Target, a Rho termination factor N-terminal domain-containing protein from Marinilactibacillus psychrotolerans: MEDKQYVAVEYFRDMEDENTEYDFGTIYPREGVDVPEERIQSLLTGKNRRNKKMIMEIKRLDPKLSKEEELEALKVDELKELAEQKEVEYDSKTTKPQLIKALLEAKE

Starting binder, an antibody Fv with heavy and light variable domains: VH: EVQLVESGGGLVQPGGSLRLSCAASGFTVSDYPMHWVRQAPGKGLEWVGALFPSGRTSYNSNLKSRFTISRDTSKNTVYLQMNSLRAEDTAVYYCARNGGLIFDYYFDYWGQGTLVTVSS VL: DIQMTQSPSSLSASVGDRVTITCRASESIIDDLSWYQQKPGKAPKLLIYNANNLQSGVPSRFSGSGSGTDFTLTISSLQPEDFATYYCKQDWMLPMTFGQGTKVEIK

Predicted complex (target, then binder):
Amino acid sequence: MEDKQYVAVEYFRDMEDENTEYDFGTIYPREGVDVPEERIQSLLTGKNRRNKKMIMEIKRLDPKLSKEEELEALKVDELKELAEQKEVEYDSKTTKPQLIKALLEAKE
Amino acid sequence: EVQLVESGGGLVQPGGSLRLSCAASGFTVSDYPMHWVRQAPGKGLEWVGALFPSGRTSYNSNLKSRFTISRDTSKNTVYLQMNSLRAEDTAVYYCARNGGLIFDYYFDYWGQGTLVTVSS
Amino acid sequence: DIQMTQSPSSLSASVGDRVTITCRASESIIDDLSWYQQKPGKAPKLLIYNANNLQSGVPSRFSGSGSGTDFTLTISSLQPEDFATYYCKQDWMLPMTFGQGTKVEIK
Repeated sequence: MEDKQYVAVEYFRDMEDENTEYDFGTIYPREGVDVPEERIQSLLTGKNRRNKKMIMEIKRLDPKLSKEEELEALKVDELKELAEQKEVEYDSKTTKPQLIKALLEAKE
Repeated sequence: EVQLVESGGGLVQPGGSLRLSCAASGFTVSDYPMHWVRQAPGKGLEWVGALFPSGRTSYNSNLKSRFTISRDTSKNTVYLQMNSLRAEDTAVYYCARNGGLIFDYYFDYWGQGTLVTVSS
Repeated sequence: DIQMTQSPSSLSASVGDRVTITCRASESIIDDLSWYQQKPGKAPKLLIYNANNLQSGVPSRFSGSGSGTDFTLTISSLQPEDFATYYCKQDWMLPMTFGQGTKVEIK
């Protein structure tokens, strides 16, 4: 696997992989699954039925990291994208720690 | 022009096996999810299973151990291998193409079907 | 598994009538529902996808509506060629499931 890794930025069910559910902030794809490049591009670009980006590319994360550690590894722009998708409020003064705390407390 | 043509149906004894073929033209079978659907005489439609572009398969749980879906991309053909056939497997078997974009799961093209009869 | 229940099981109507067929899902499928027409001895044909989108080449007298659990197929002015059985299918999760069908007879 190359260094590319993805995280879900929308909830979706993957019917093509036994109805696997991805909540926002979950690493995509799940361990052990290979996904065709065309599907990756559809999910990245929003050229899909939902007309939304469903995943975004991130720097590869250590799979043993906790959810808090995974969020800490993301850039502020990535955290803001997650916050918007989860309906978590923030403004121009919201700090990265505040944003991470809000994302950890958000209901699924 | 998109076309799907099933073949391989016929009369078979209980416990026997058949392989059905679905020859496709006008598109590449590995680019679309492909499905099998069956219809017993005088009955409704029942989803049998699917083969996705990734190569993954899924089956109706009632059929999982006896039926296998595969493809041969060089022949642009999808197969349904049916083993340990029972009388209740008697049906017309259709192949169908999954249309649309990612997250669409409607069937935009269907073959004309092939009849499988399981009887002594 | 999501159960799909169609109503009525059959109906008779005259040419020109407005015909309504309903389909109910046992749990919400949002708008992931498709409708198919099947004439005797023929394969099913897609009419409506994603609850309310008309497939290319299907006459505009066909329309679909609904969301959640309750869906409707409407034929605004029934034609002789509309004699067929109609099926809904939920496209939301595996295993995909069909309604039991509605037979439309023209009188």

The site on the target combined a hydrophobic patch (Phe12, Leu43, Met54), a stretch running from Arg13 through Met15, Glu16 and Asp17 to Asn19, and a loop bearing Asn48, Arg49 and Arg50. Pro36, Arg39 and Ser42 also faced the antibody. Residues are numbered sequentially along each chain, not by an antibody convention, and those marked heavy or light belong to the binder. Every structure and every effect on binding reported here came from computation, not experiment.

## Round 1: heavy Phe103→Tyr

Heavy Phe103, in CDR-H3, lay against the target's Phe12, Leu43, Asn48, Arg50 and Met54. With tyrosine in its place, predicted binding dropped sharply, and the starting design remained the current lead.

The variant had no reliable pose, so its contacts could not be read. The added hydroxyl may have found neither room nor a hydrogen-bond partner in these largely nonpolar surroundings.

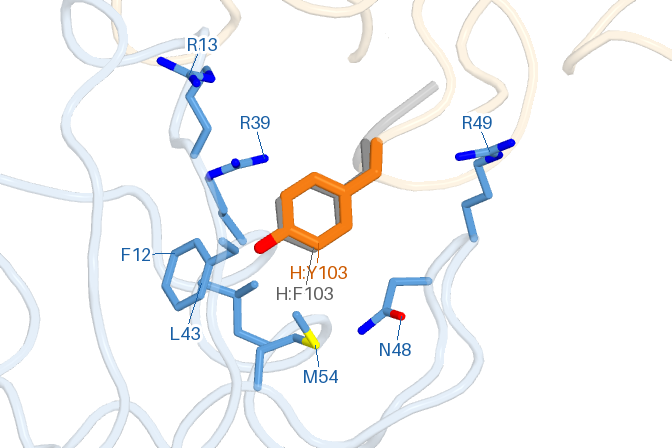
Heavy Phe103→Tyr, with the old side chain in gray, the new one in orange and target residues, including Phe12, Leu43 and Met54, in blue. Only one of the repeated predictions is pictured each time, with dashes for its possible hydrogen bonds; a bond that most other predictions lack is treated as absent in the text.

## Round 2: heavy Ser58→Gly and light Asn50→Met

Heavy Ser58 in CDR-H2 had no stable contact with the target, while light Asn50 in CDR-L2 rested against the target's Arg49 and hydrogen-bonded to it. The prediction for the pair was reduced binding, and neither swap was kept.

Light Met50 preserved the packing but not the hydrogen bond, and heavy Gly58 remained out of contact. Light Asp31 and Asp32 lost their salt bridges to Arg49, although Asp31 found the target's Arg50 and heavy Tyr106 gained a hydrogen bond to Arg49. This rearrangement was a plausible cause, but the two swaps could not be judged separately.

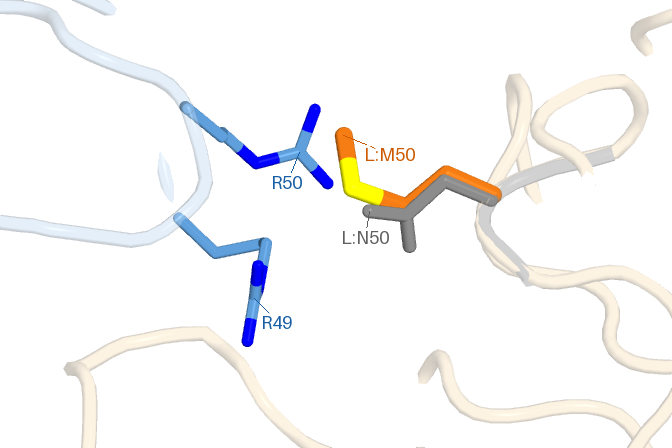
Light Asn50→Met beside target Arg49 and Arg50, with the old binder superimposed on the new pose.

## Round 3: heavy Phe52→Tyr and heavy Arg56→Phe

In CDR-H2, heavy Phe52 leaned on the target's Glu16. Heavy Arg56 formed a salt bridge with the target's Asp17 but also lay near the like-charged Arg30. The modelled variant was likely a poorer binder than the current lead and was set aside.

Heavy Tyr52 still met Glu16, while heavy Phe56 traded the salt bridge for packing against the target's Asp17 and Val33. The lost ion pair may have mattered, though either swap could have been responsible.

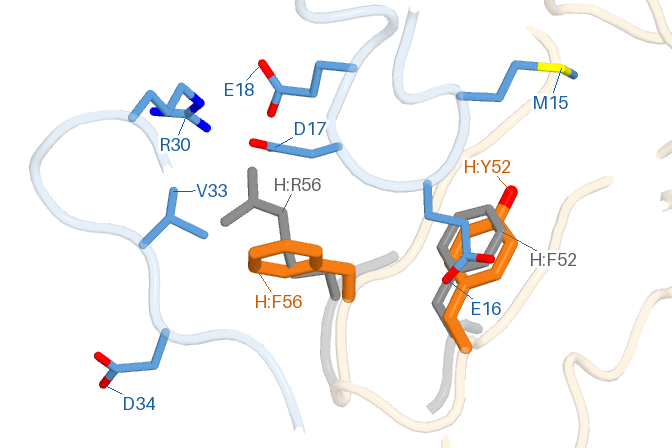
Heavy Arg56→Phe and Phe52→Tyr with target residues including Glu16, Asp17, Arg30 and Val33.

## Round 4: light Leu94→Gly and light Met96→Leu

Both CDR-L3 residues touched the target's Met15, and light Leu94 also made a backbone hydrogen bond to the target's Asn19. By computation this was probably a neutral change, so the current lead stood.

Light Gly94 kept the backbone bond, which needs no side chain, but lost Met15. Light Leu96 still reached that methionine, now joined by heavy Trp47 and Phe52, while CDR-H3 gave up some packing on the Arg49 loop. Gains and losses may have cancelled.

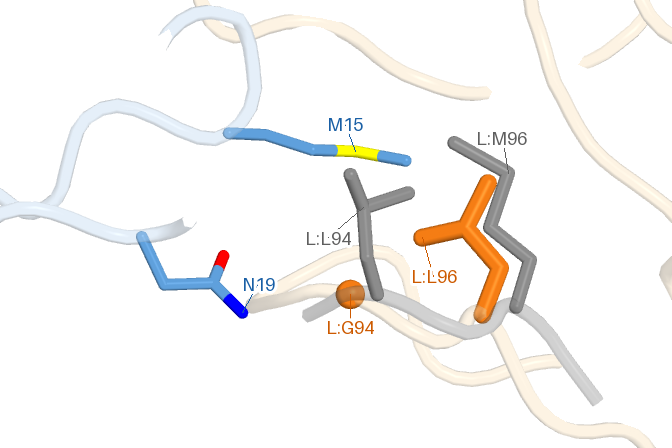
Light Leu94→Gly and Met96→Leu beside target Met15 and Asn19.

## Round 5: heavy Phe52→Tyr

This time the ring against the target's Glu16 was changed alone. The modelled effect was to reduce binding, and the phenylalanine stayed.

The tyrosine retained the contact, and light Asp31 gained a backbone hydrogen bond to the target's Arg49, so the contacts did not explain the loss. The hydroxyl may have been costly to bury. This swap could also have accounted for the decline in round 3, leaving the role of heavy Arg56 unsettled.

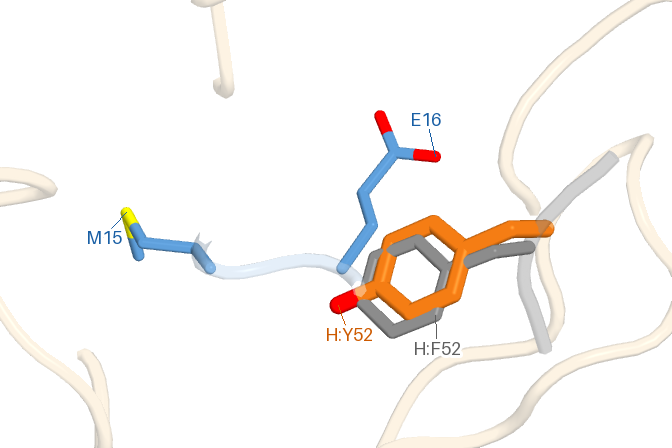
Heavy Phe52→Tyr beside target Met15 and Glu16.

## Round 6: light Ile30→Asp

Light Ile30 in CDR-L1 made no lasting contact with the target. The swap was predicted to enhance affinity, and the variant became the current lead.

The aspartate made no lasting contact either, so direct interactions offered no explanation. It did add negative charge next to light Asp31 and Asp32, which faced the target's Arg49, and longer-range attraction to that basic loop was one possibility.

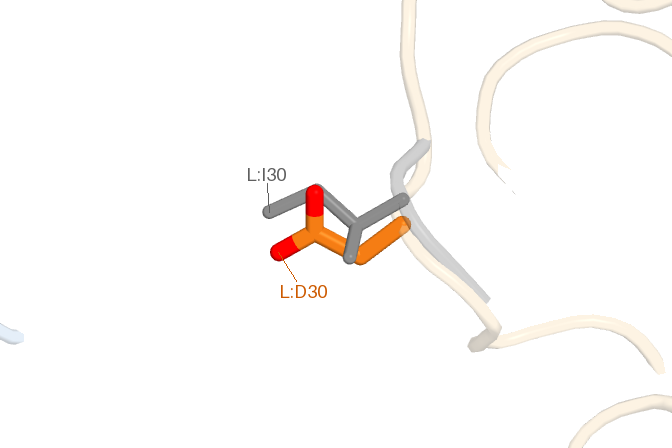
Light Ile30→Asp, with no target residue close enough to be drawn.

## Round 7: light Asp91→Glu

Light Asp91 in CDR-L3 only grazed the target's Met15. With glutamate there, predicted binding stayed about level, and the swap was not adopted.

The longer side chain carried the same charge and made the same marginal contact, which probably left the interface much as it was.

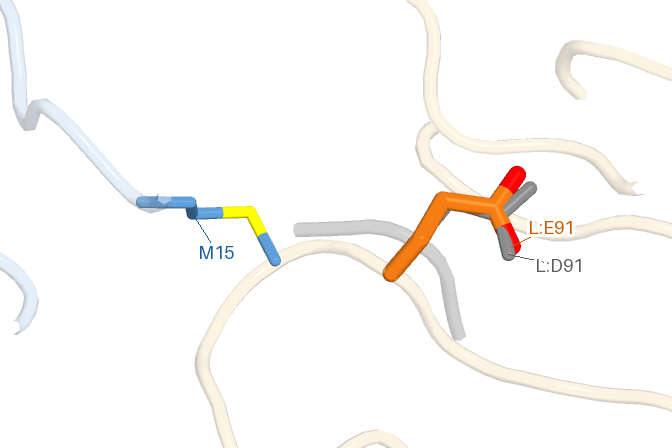
Light Asp91→Glu near target Met15.

## Round 8: light Leu94→Met

Light Leu94 covered the target's Met15 with its side chain and bonded to Asn19 through its backbone. The computed verdict was enhanced binding, and this variant took over as the current lead.

Light Met94 kept both interactions, while light Met96 slipped to the margin of Met15 and heavy Asp31 came near the target's like-charged Glu38. These changes did not explain the gain. A flexible, unbranched side chain may simply have fitted Met15 better than leucine did.

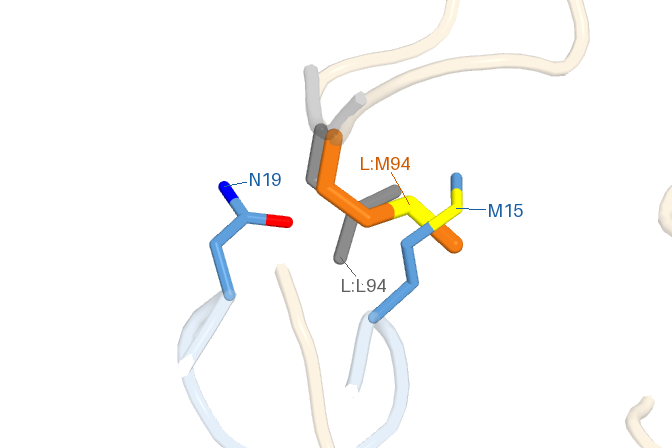
Light Leu94→Met beside target Met15 and Asn19.

## Round 9: heavy Ser54→Thr

Heavy Ser54 in CDR-H2 sat against the target's Pro36. The threonine variant was predicted to be a poorer binder than the current lead and was dropped.

The proline contact survived, and heavy Asp31 no longer lay close to the target's Glu38, so nothing obvious was lost. Threonine's extra methyl group may have crowded a close approach to the rigid proline ring.

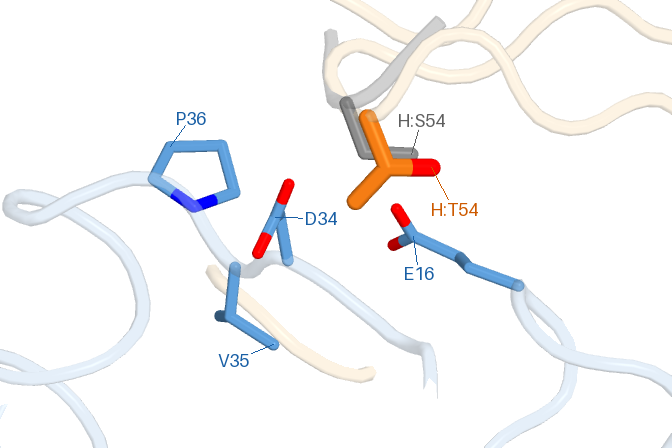
Heavy Ser54→Thr with target Glu16, Asp34, Val35 and Pro36.

## Round 10: light Asn50→Glu

Light Asn50 supplied both packing and a hydrogen bond to the target's Arg49. The model marked the glutamate variant as probably a worse binder, and asparagine was retained.

Light Glu50 kept the packing and replaced the neutral hydrogen bond with a salt bridge. With light Asp31 and Asp32 already serving Arg49, another carboxylate may have cost more in desolvation and repulsion than it returned. A preference for the short, neutral amide also fitted round 2.

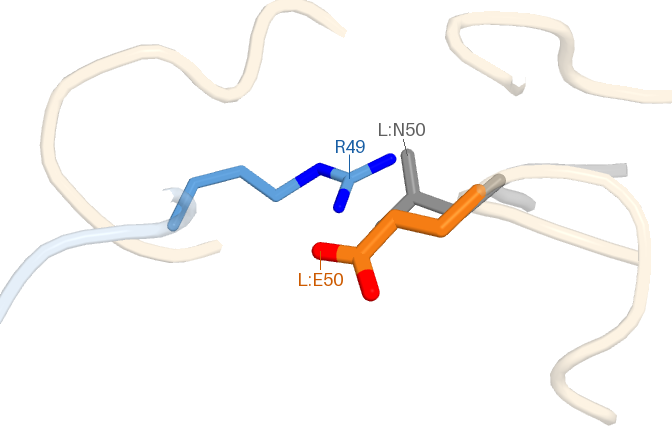
Light Asn50→Glu beside target Arg49.

## Round 11: heavy Phe52→Ala

This swap cut the ring lying on the target's Glu16 back to a methyl group. Its computed effect was to reduce binding greatly, and the current lead was unchanged.

Heavy Ala52 still touched Glu16 but could cover far less surface. The ring probably filled space or supported CDR-H2 in a way that mere contact did not capture.

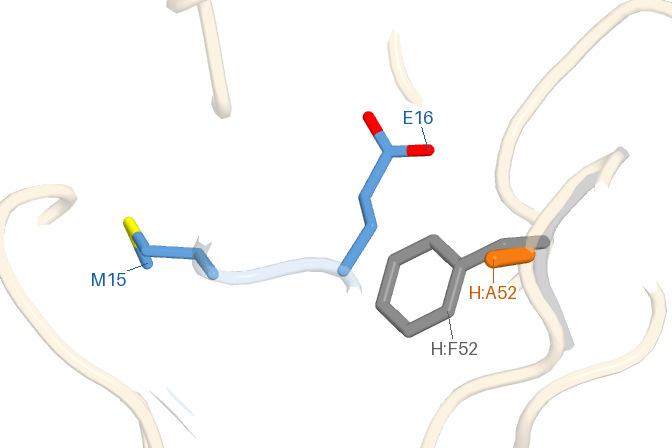
Heavy Phe52→Ala beside target Met15 and Glu16.

## Round 12: heavy Phe52→Leu and heavy Asp104→Asn

Heavy Phe52 adjoined the target's Glu16, and heavy Asp104 in CDR-H3 lay along the target's Arg49. Together the swaps were predicted to reduce affinity severely, and both were discarded.

Each new residue kept its neighbor. Elsewhere, heavy Arg56 lost its packing on Asp17, light Met93 left Arg13, and light Met94 lost its backbone bond to Asn19. Removing a ring and removing a charge beside an arginine were both plausible causes.

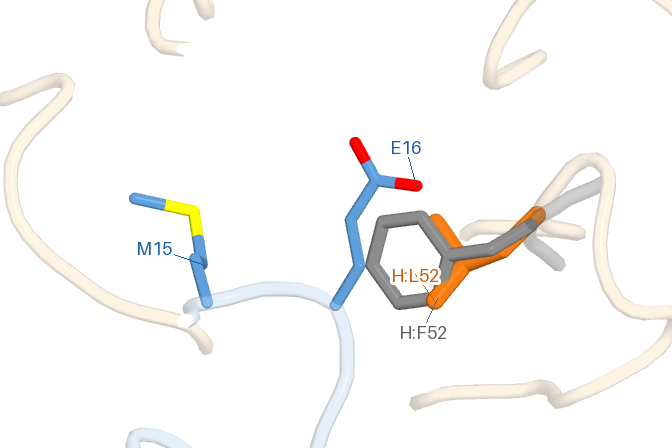
Heavy Phe52→Leu beside target Met15 and Glu16.

## Round 13: heavy Phe52→Leu

Leucine now replaced the ring at the target's Glu16 with heavy Asp104 left intact. Predicted binding fell steeply, and the swap was not carried forward.

The Glu16 contact again persisted. Leucine alone was enough for a large loss, so round 12 gave no verdict on heavy Asn104. Taken with tyrosine and alanine, the result suggested that this position needed a flat aromatic ring without a polar tip.

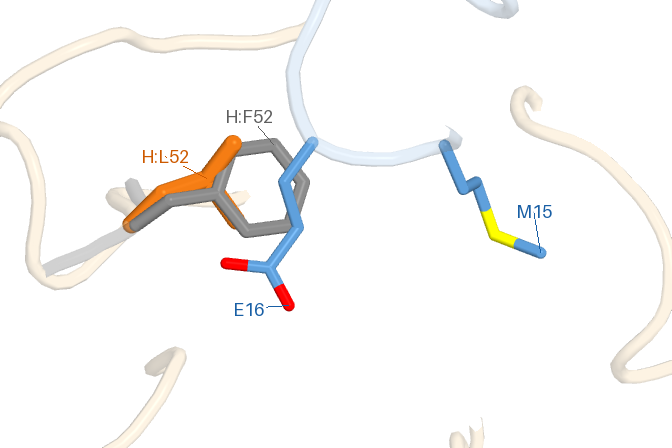
Heavy Phe52→Leu, as a single swap, with target Met15 and Glu16.

## Round 14: heavy Ser54→Leu

The small serine facing the target's Pro36 gave way to a bulky hydrophobic residue. The prediction was much weaker binding, so serine stayed.

Heavy Leu54 still touched Pro36, while across the interface heavy Leu101 lost its packing on the target's Arg49. Since leucine cost more than threonine had, added bulk here probably pushed the partners out of their preferred fit.

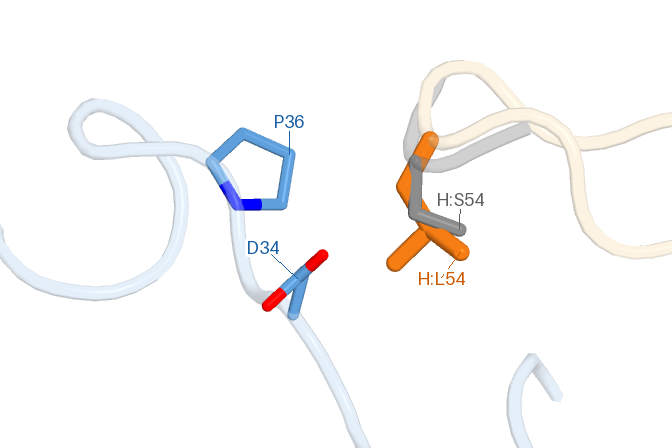
Heavy Ser54→Leu beside target Asp34 and Pro36.

## Round 15: light Met94→Gly

Light Met94 lay on the target's Met15 and held Asn19 through its backbone. In the model, the glycine variant was likely a far poorer binder than the current lead, and it was rejected.

The backbone bond remained, but the side-chain packing vanished, and renewed contact between light Met96 and Met15 apparently did not compensate. Glycine had been tolerated in round 4, but there it displaced the less favored leucine and came with light Leu96 and extra heavy-chain packing on Met15. Keeping Met15 covered seemed the common requirement.

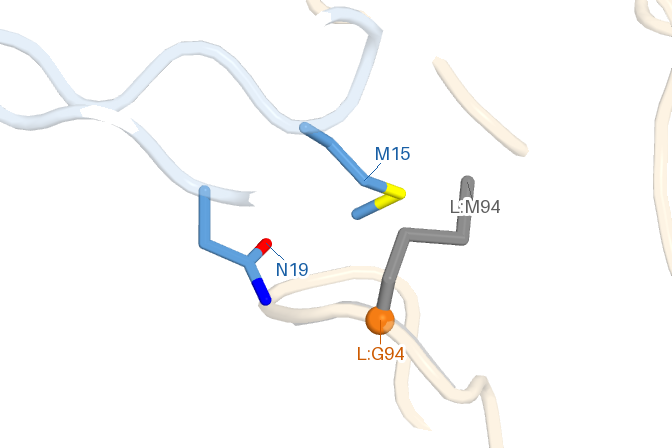
Light Met94→Gly beside target Met15 and Asn19.

## Round 16: heavy Ile102→Val and light Met96→Leu

Heavy Ile102 in CDR-H3 nestled against the target's Arg39 and Ser42 and made a backbone-to-backbone hydrogen bond with Arg49. Light Met96 only brushed the target's Met15. The computation pointed to a better binder, and both swaps entered the current lead.

Heavy Val102 kept those interactions and added the target's Asn48, while light Leu96 remained marginal. The shorter valine may have let CDR-H3 settle closer, but neither swap was tested alone, so the credit belonged to the pair.

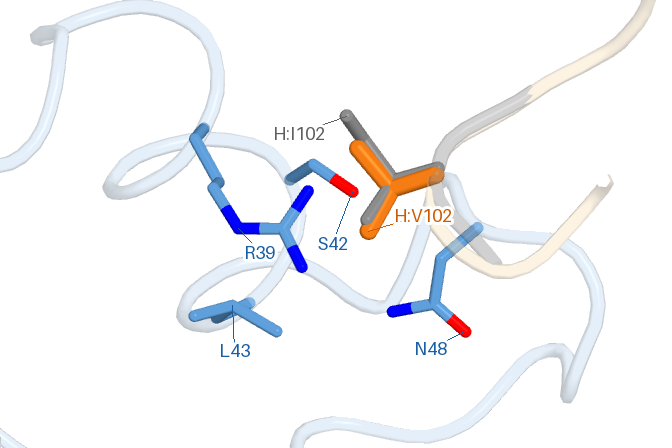
Heavy Ile102→Val with target Arg39, Ser42, Leu43 and Asn48.

## The resulting design

The best design overall: VH: EVQLVESGGGLVQPGGSLRLSCAASGFTVSDYPMHWVRQAPGKGLEWVGALFPSGRTSYNSNLKSRFTISRDTSKNTVYLQMNSLRAEDTAVYYCARNGGLVFDYYFDYWGQGTLVTVSS VL: DIQMTQSPSSLSASVGDRVTITCRASESIDDDLSWYQQKPGKAPKLLIYNANNLQSGVPSRFSGSGSGTDFTLTISSLQPEDFATYYCKQDWMMPLTFGQGTKVEIK

It carried heavy Ile102→Val and light Ile30→Asp, Leu94→Met and Met96→Leu. Its interface was modelled with confidence, and it was predicted to bind far better than the starting antibody.

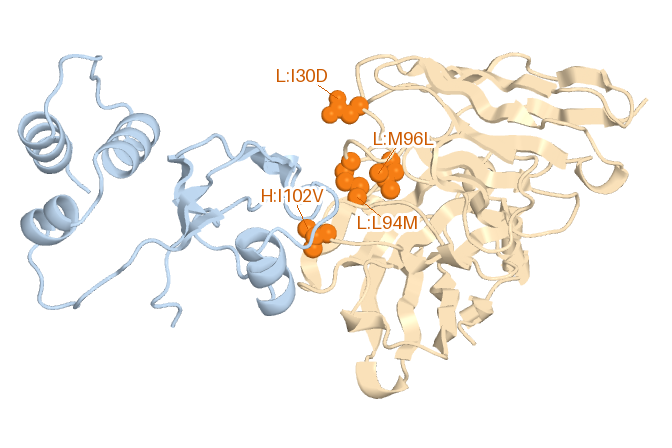
The whole final complex, with the target in pale blue, the binder in pale orange and the side chains that differ from the start as orange spheres.

## What the target asked of a binder

The predictions favored phenylalanine at heavy 103, against the target's Phe12, Leu43 and Met54, and at heavy 52, against Glu16. They favored a small serine at heavy 54 opposite Pro36 and a flexible methionine at light 94 over Met15. Valine at heavy 102 with leucine at light 96 was preferred as a pair.

The target's Arg49 loop was best served by a neutral asparagine at light 50 among the aspartates at light 31, light 32 and heavy 104, with a further aspartate set back at light 30. Heavy Arg56 paired with the target's Asp17 and Glu18, heavy Tyr105 hydrogen-bonded to Glu16, and light Trp92 lay on Arg13, although no single swap tested these contacts.

The predictions argued against adding a hydroxyl to either phenylalanine, removing the ring at heavy 52, enlarging heavy 54, leaving Met15 poorly covered, or placing another acid directly against Arg49 at light 50.